A binder for this site on the Thermobacillus acetyl-CoA acetyltransferase had to cover exposed, largely hydrophobic strands while also accommodating the tyrosines, charged side chains and backbone groups around them. Burying nonpolar surface is generally favorable, but a polar group that loses its water needs a new partner. All structures and outcomes described here were computed, and none was tested by experiment.

Target sequence: MEKQPKVIYRADSTAAESLRSMKKRLCEICDMYAGRMVRVQTMDGGVYDGIIRHHEGCILYLELDAPGYRAFWNPFVPFNPYYNTILPLVLYELLVISLLS

Starting 86-residue minibinder: SDELKRRLRDQLISGHRELDEYLSQPAFSLRLVQRFLRVQFSLTRLLYDLIRSGPPSDEMRREVDRLERAADREIREVERFVRENQ

Predicted structure:
């Protein structure tokens, strides 16, 4: 009881619910479209094309399609976030995800 | 080049997790979220550039150092905010 945090500001409950709902929805999209080539647009105007390789908590791991690299999804290779072409994106920065097929 | 990319990935992942934990607190500052995300955006862009470019320049190496320090500052500010509101 005495160790409960003293709240001095609380965001609008709608804002907090929206962030939680956004995270849940984006995780579902990452599961649904794993292995697909997508275009991700971030809130700062970044544009990143790649394969949805993996997601973990709040992080999308995008495998980039870079020049001189052949982007492909191989289910027999375990995910490694340190592969040379992996870009980790926080779900909270994502604005648009489009299928490139 | 692989060493710099690994440093940036480590910093990005750490910062993303800190931001997620911060947003799960009973209280948080949207201003601090914006500041934190601004640094994370810069780290993301720099890692993207390093993945697509050849050998890193001295300028890129200095920018990695600068952004890592900026990210560490934002993490400390977030942790301070959480402590002060406990």
């Amino acid at each position: 009881m005495e160790k409960q945090p003293k709240v001095i500001y609380r965001a609008d409950s709608t804002a907090a619910e929206s962030l939680r709902s956004m995270k849940k929805r984006l995780c579902e999209i990452c599961d649904m479209y794993a292995g697909r080539m997508v275009r991700v647009q971030t809130m700062d105007g970044g544009v990143y094309d790649g394969i949805i390789r993996h997601h973990e908590g709040c992080i999308l791991y995008l495998e980039l399609d870079a020049p001189g690299y052949r982007a492909f999804w191989n289910p027999f290779v375990p995910f490694n976030p340190y592969y040379n072409t992996i870009l980790p994106l926080v779900l909270y920065e994502l604005l648009v995800i489009s299928l490139l097929s | 080049s692989d060493e710099l990319k690994r440093r940036l990935r480590d910093q990005l992942i750490s910062g993303h997790r800190e931001l997620d934990e911060y947003l799960s607190q009973p209280a948080f500052s949207l201003r601090l979220v914006q500041r934190f995300l601004r640094v994370q955006f810069s780290l993301t862009r720099l890692l993207y550039d390093l993945i697509r470019s050849g050998p890193p320049s001295d300028e890129m190496r200095r920018e990695v150092d600068r952004l890592e320090r900026a990210a560490d500052r934002e993490i400390r500010e977030v942790e301070r905010f959480v402590r002060e509101n406990q």

In the starting model, the binder's first helix laid Leu12, Ile13 and His16 around target Pro88, flanked by polar contacts from binder Arg9, Arg17 and Asp20. Its second helix covered target Tyr48, Leu64 and Leu87. Each variant was made from, and compared with, the best design so far, called the reference.

With Asp20Asn/Phe41Ile/Tyr48Phe, the binder was expected to bind less tightly. Binder Asp20 had formed a salt bridge with target Lys23 and a hydrogen bond with target Tyr92. Neutral asparagine still hydrogen-bonded to the lysine but lost the tyrosine. The two changes on the second helix kept their packing partners, so the weakened polar contacts were the likeliest cause.

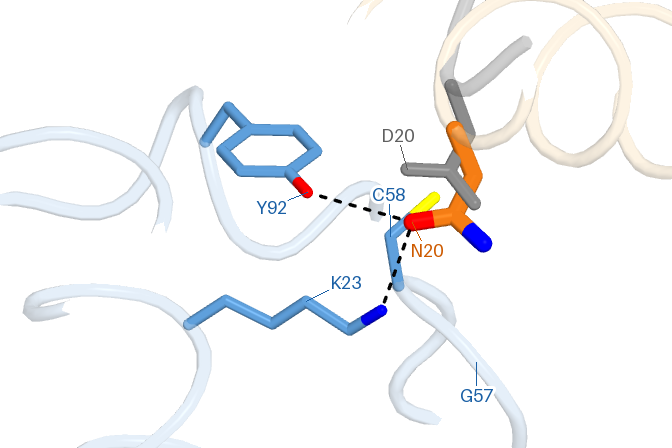
Asp20Asn beside target Lys23, Cys58 and Tyr92, with the old side chain gray, the new one orange and target residues blue. Here and below, any dashes link polar atoms that lie close in one sampled model; the discussion ignores those that don't recur across predictions.

Bearing Leu12Ile/Ala27Phe/Leu47Phe, the binder was predicted to bind less strongly. Binder Ile12 still met target Pro88, Phe47 reached both target Leu87 and Pro88, and Phe27 in the binder's loop only grazed the surface. However, the start of the first helix lost contacts with target Tyr82 and Asn84, suggesting that reshaping the central side chains had shifted the helix.

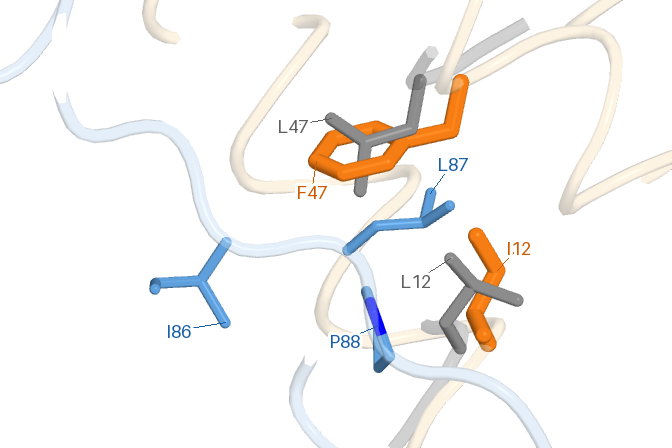
Leu47Phe and Leu12Ile near target Ile86, Leu87 and Pro88.

The Lys5Ala/Asp10Gln/Leu47Val variant lost predicted affinity. Binder Lys5 and Asp10 had hydrogen-bonded to target Asn84 and Tyr82, respectively, and neither replacement held a lasting contact. The smaller Val47 stayed against target Leu87. Binder Arg6 and Arg9 also left target Tyr82, so this edge seemed to have loosened with little in return.

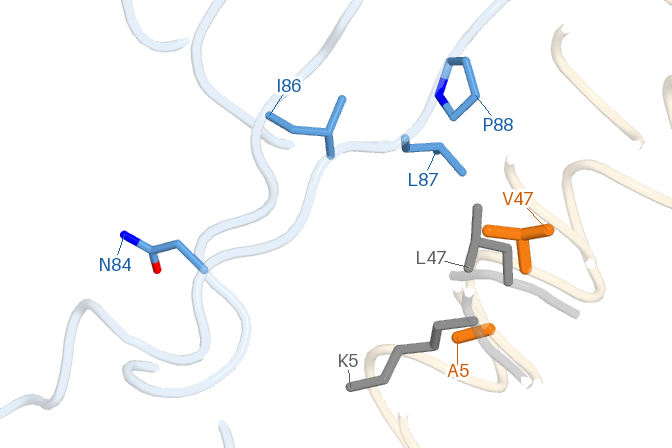
Leu47Val and Lys5Ala with target Asn84, Leu87 and Pro88.

Asp2Tyr/Leu23Asn/Arg45Gln was worth a look, because it greatly impaired predicted binding and left no reliable bound arrangement. Binder Asp2 and Arg45 had scarcely met the target, whereas Leu23 had rested on target Tyr92. A polar amide may have suited that aromatic surface poorly, although its effect could not be separated from the others.

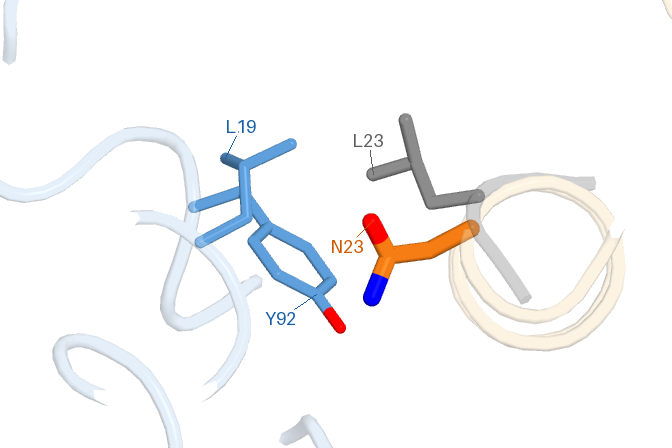
Leu23Asn laid onto the reference pose, beside target Leu19 and Tyr92.

With Leu37Lys/Phe41Ile/Arg45Leu, the binder was expected to bind far less tightly. On its second helix, Phe41 had lain against target Asp44 and Glu93, while Leu37 and Arg45 had made only glancing contacts. The variant could not be placed with confidence, so no new contacts were available to explain the loss.

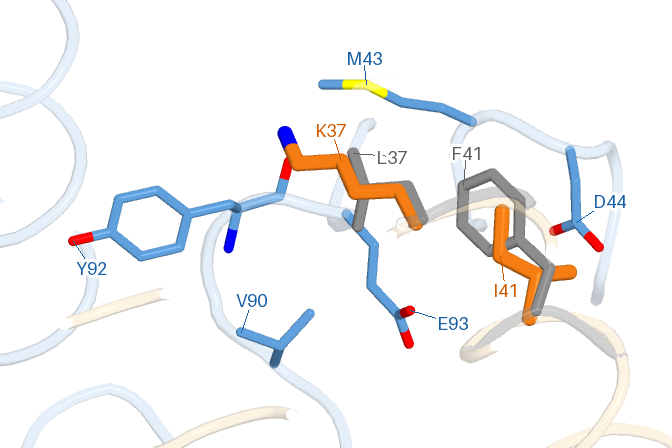
Phe41Ile and Leu37Lys overlaid on the reference pose, near target Asp44, Val90 and Glu93.

Bearing Leu12Trp/Leu37Gly/Leu47Trp, the binder was predicted to bind far less strongly, and its position on the target became uncertain. Binder Leu12 and Leu47 had fitted against target Pro88 and Leu87, where two tryptophans may have been too bulky. Glycine at binder position 37 could also have made the second helix less stable.

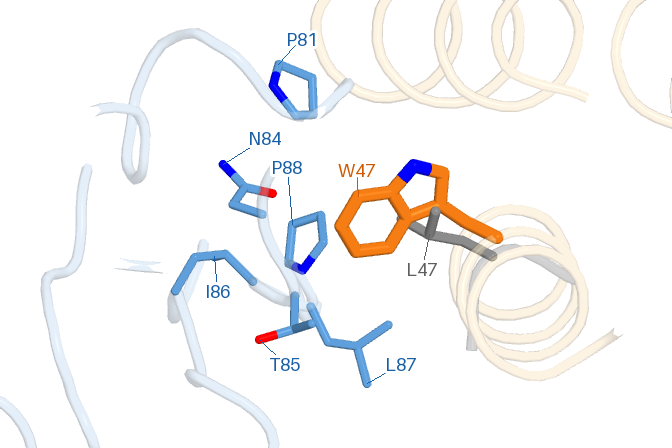
Leu47Trp with target Thr85, Ile86, Leu87 and Pro88.

The Asp2Leu/His16Arg/Leu37Thr variant lost a great deal of predicted affinity. Binder Arg16 still lay against target Ile59, Leu89 and Val90, but lacked the histidine's contact with target Pro88 and its backbone hydrogen bonds. Binder Leu2 remained peripheral, and Thr37 met target Glu93. A long, charged side chain on a nonpolar patch was a plausible cause.

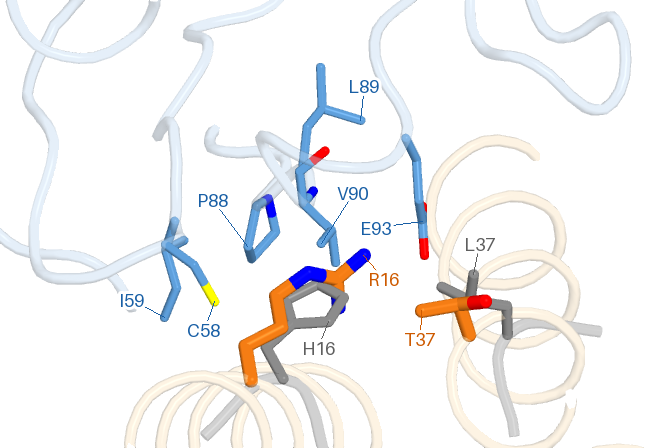
His16Arg and Leu37Thr among target Ile59, Pro88, Val90 and Glu93.

Arg17Phe/Asp20Glu/Thr44Arg deserved a look, because it sharply weakened modelled binding. Binder Phe17 gave up the salt bridge to target Glu56, and Glu20 kept target Lys23 but lost Tyr92. Binder Arg44 gained salt bridges to target Asp44 and Glu93 and a hydrogen bond to target Tyr48. Those new pairs evidently did not compensate, perhaps because the fit of binder Ile13 and His16 was also disturbed.

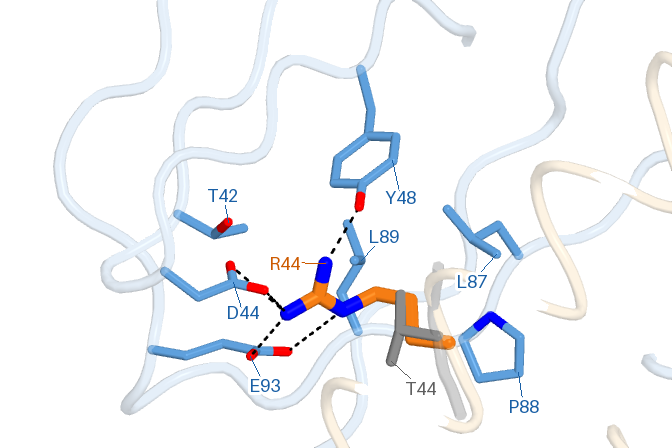
Thr44Arg with target Asp44, Tyr48, Leu87 and Glu93.

With Ile13Phe/Pro26Arg/Ile51Val, the binder was expected to bind much less tightly, and no dependable complex emerged. Binder Ile13 had nestled among target Ile59, Tyr61 and Pro88, and binder Ile51 against target Leu64 and Thr85. Crowding the first spot or underfilling the second could have contributed, as could loosening the binder's loop by removing Pro26, which had no steady contact.

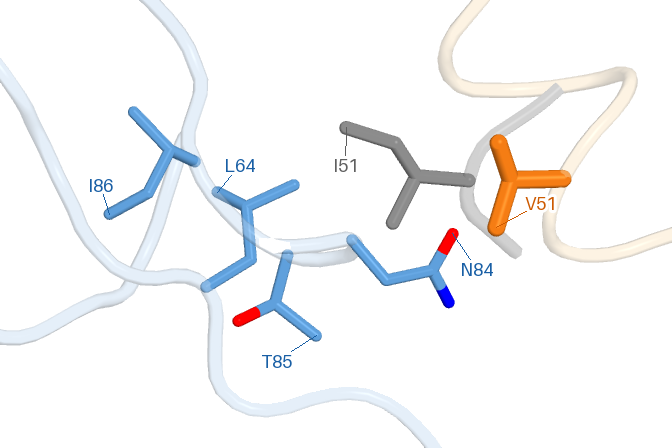
Ile51Val laid onto the reference pose, near target Leu64 and Thr85.

Bearing Arg6Gln/Leu23Pro/Phe41Val, the binder was predicted to bind much less strongly, with no trustworthy placement. The original side chains had touched target Tyr82, Tyr92 and the Asp44 and Glu93 pair, respectively. Proline lacks the backbone hydrogen used in helical bonding, so distortion at the end of the first helix was one possible explanation.

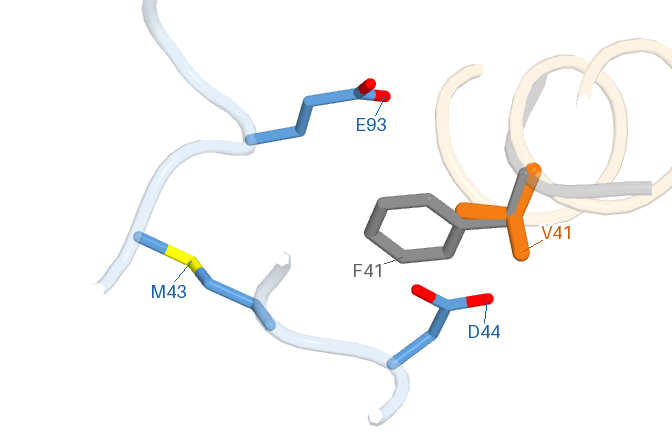
Phe41Val overlaid on the reference pose, beside target Met43, Asp44 and Glu93.

The Leu12Arg/Asp20Glu/Arg45Ile variant suffered a large loss of predicted affinity, and its bound position was unresolved. Binder Arg12 put a charge where leucine had covered target Pro88, while Glu20 lengthened a side chain that had reached both target Lys23 and Tyr92. Either seemed a likelier cause than the removal of binder Arg45, which had only brushed target Tyr48.

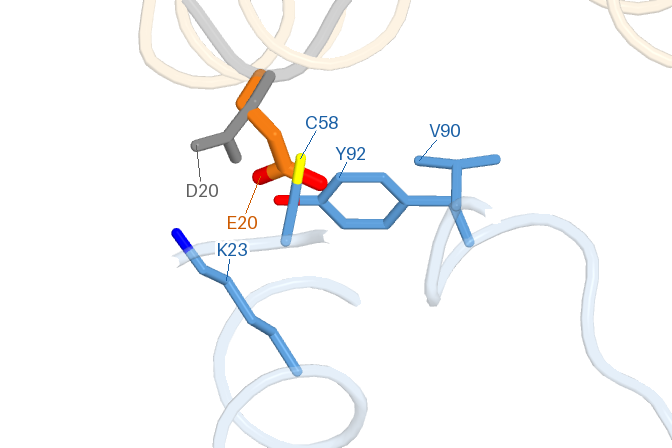
Asp20Glu laid onto the reference pose, with target Lys23, Cys58 and Tyr92.

Asp2Arg/Arg9Phe/Arg52Met was worth a look, because it improved predicted binding. Binder Arg9 had hydrogen-bonded to the backbone of target Tyr83, Asn84 and Ile86. Phenylalanine instead settled among target Tyr61, Tyr82, Tyr83, Ile86 and Pro88, surroundings well suited to a nonpolar ring. Binder Arg2 hydrogen-bonded to target Tyr83, and on the second helix Met52 lay against target Leu64, Asp65 and Pro67, where arginine had made little contact.

The added packing apparently outweighed the lost hydrogen bonds, including that from binder Asp10 to target Tyr82, though no single change could be credited. All three were carried forward in the new reference.

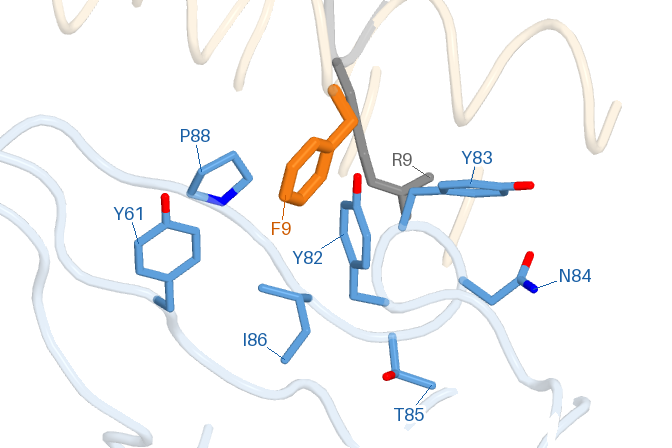
Arg9Phe among target Tyr61, Tyr82, Tyr83, Ile86 and Pro88.

With His16Phe/Leu23Val/Phe41Gly, the binder was expected to bind more tightly. Binder Phe16 kept the histidine's packing against target Ile59, Pro88, Leu89 and Val90, without its backbone hydrogen bonds. Binder Val23 retained target Tyr92 and added target Leu19. Gly41 largely withdrew from target Met43, Asp44 and Glu93, while binder Arg45 formed a salt bridge with that aspartate.

Removing a bulky ring from the acidic patch may have made room for the charge pair, but the individual effects were not separated. This variant became the reference.

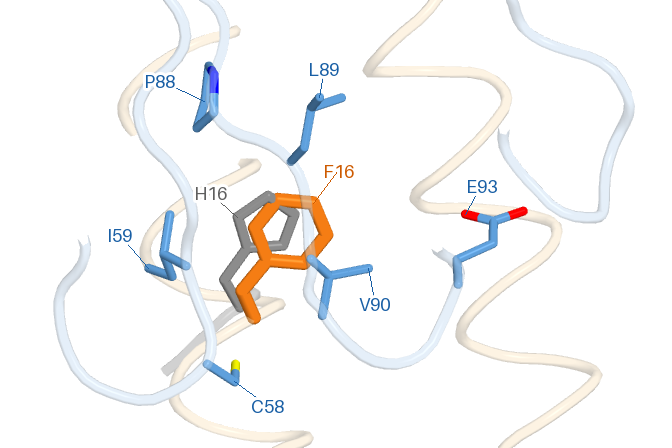
His16Phe with target Ile59, Pro88, Leu89 and Val90.

Bearing Arg6Ser/Phe16Val/Leu37Lys, the binder was predicted to bind less strongly. Binder Ser6 still touched target Tyr83, and Lys37 exchanged target Val90 for Tyr92 and Glu93. Binder Val16 picked up target Cys58 but no longer reached Pro88 or Leu89, suggesting that a small hydrophobic side chain could not span the patch as a ring had.

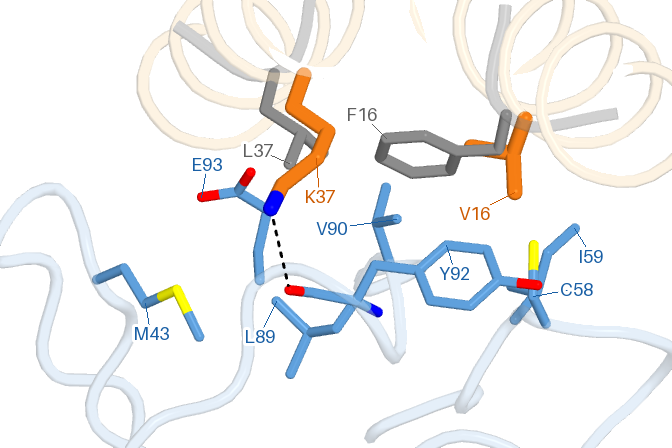
Phe16Val and Leu37Lys near target Ile59, Val90, Tyr92 and Glu93.

The Asp20Lys/Leu47Ile/Glu84Leu variant lost much of its predicted affinity. Binder Lys20 kept none of the aspartate's contacts with target Lys23, Cys58 and Tyr92, probably in part because the two lysines repelled each other. Binder Ile47 retained its partners, and Leu84 on the third helix made no steady contact. Binder Ile13 and Phe16 both slipped off target Pro88, so the disturbance extended to the center of the site.

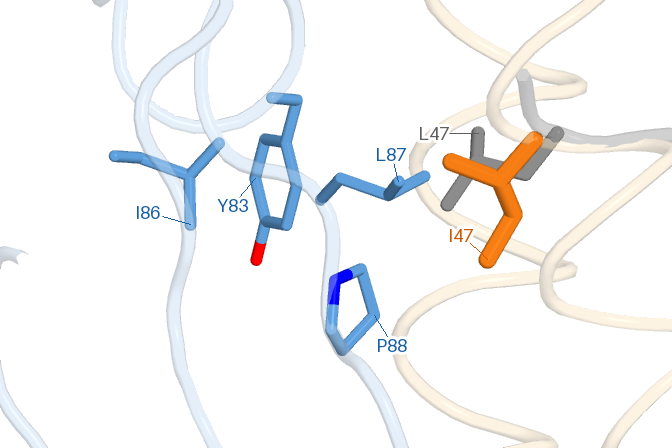
Leu47Ile beside target Ile86, Leu87 and Pro88.

Phe16His/Ser24Phe/Glu84Phe deserved a look, because it left predicted binding about the same. Binder His16 regained a hydrogen bond to the backbone of target Pro88, Phe24 leaned on target Arg20 and Lys23, and binder Phe84 stayed clear of the interface. The salt bridge from binder Arg45 disappeared. Either ring therefore seemed workable at position 16, although offsetting effects were possible. The reference was kept.

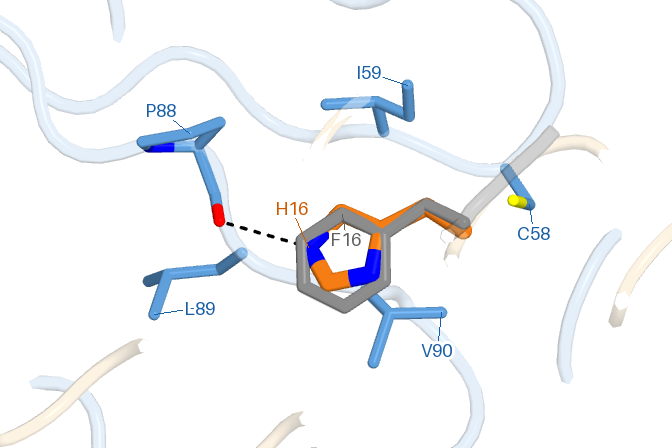
Phe16His with target Ile59, Pro88 and Val90.

With Ile13Leu/Phe16Glu/Asp20Leu, the binder was expected to bind far less tightly. Binder Leu13 lost target Pro88, and Glu16 hydrogen-bonded to the backbone of target Cys58 while leaving Pro88, Leu89 and Val90. Binder Leu20 could touch target Lys23 but could not pair with its charge, and the salt bridge from binder Arg17 also broke. The variant appeared mismatched twice over, with an acid on the nonpolar patch and a hydrocarbon at the charged edge.

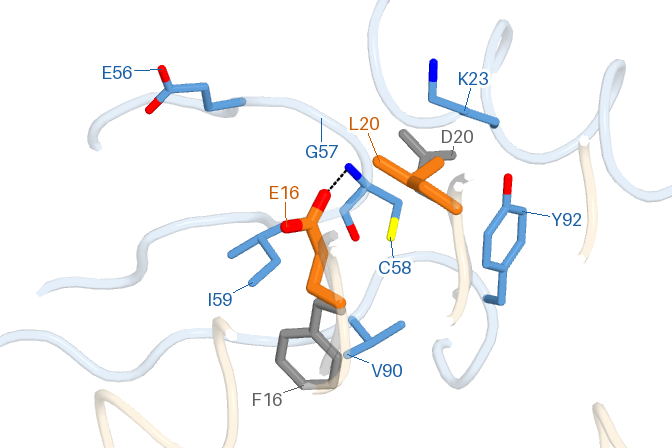
Phe16Glu and Asp20Leu among target Lys23, Cys58, Ile59 and Tyr92.

Bearing Arg2Lys/Ser24Asp/Phe28Val, the binder was predicted to bind with roughly unchanged strength. Binder Lys2 rested on target Tyr83, which Arg2 only skimmed in this reference, and Asp24, like serine, hardly met target Arg20. In the binder's loop, Val28 kept target Ala16 but lost target Leu19. These outlying positions seemed tolerant, and the changes were not carried forward.

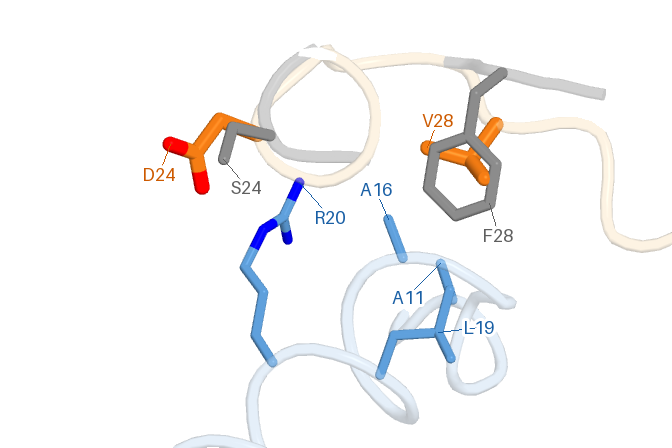
Phe28Val and Ser24Asp near target Ala16, Leu19 and Arg20.

The best design overall carried Asp2Arg/Arg9Phe/His16Phe/Leu23Val/Phe41Gly/Arg52Met. It was predicted to bind far better than the starting design, with a confidently modelled interface.

Final sequence: SRELKRRLFDQLISGFRELDEYVSQPAFSLRLVQRFLRVQGSLTRLLYDLIMSGPPSDEMRREVDRLERAADREIREVERFVRENQ

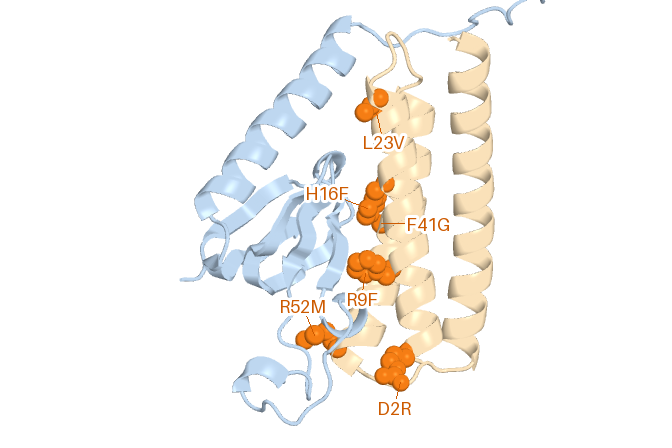
The whole final complex, with the target pale blue, the binder pale orange and side chains that differ from the start as orange spheres.

Overall, the predictions favored a closely fitted nonpolar center over target Ile59, Tyr61 and the strand from Ile86 to Val90. The binder supplied it with Phe9, Leu12, Ile13, Leu37, Leu47 and a phenylalanine or histidine ring at position 16. Binder Tyr48, Ile51 and Met52 extended the cover to target Leu64, and an aliphatic residue at binder position 23 met target Tyr92. At the rim, the favored design paired binder Asp20 with target Lys23 and Tyr92, binder Arg17 with target Glu56, and binder Arg45, beside a small residue at position 41, with target Asp44.

The predictions disfavored charge at binder positions 12 and 16, extra bulk at 12, 13 and 47, asparagine or proline at 23, and every tested replacement of Asp20, Leu37 or Leu47, even conservative ones. Because the changes always came in groups, these preferences remained inferences, but together they pointed to filling the nonpolar surface without crowding it while preserving the charge pairs around it.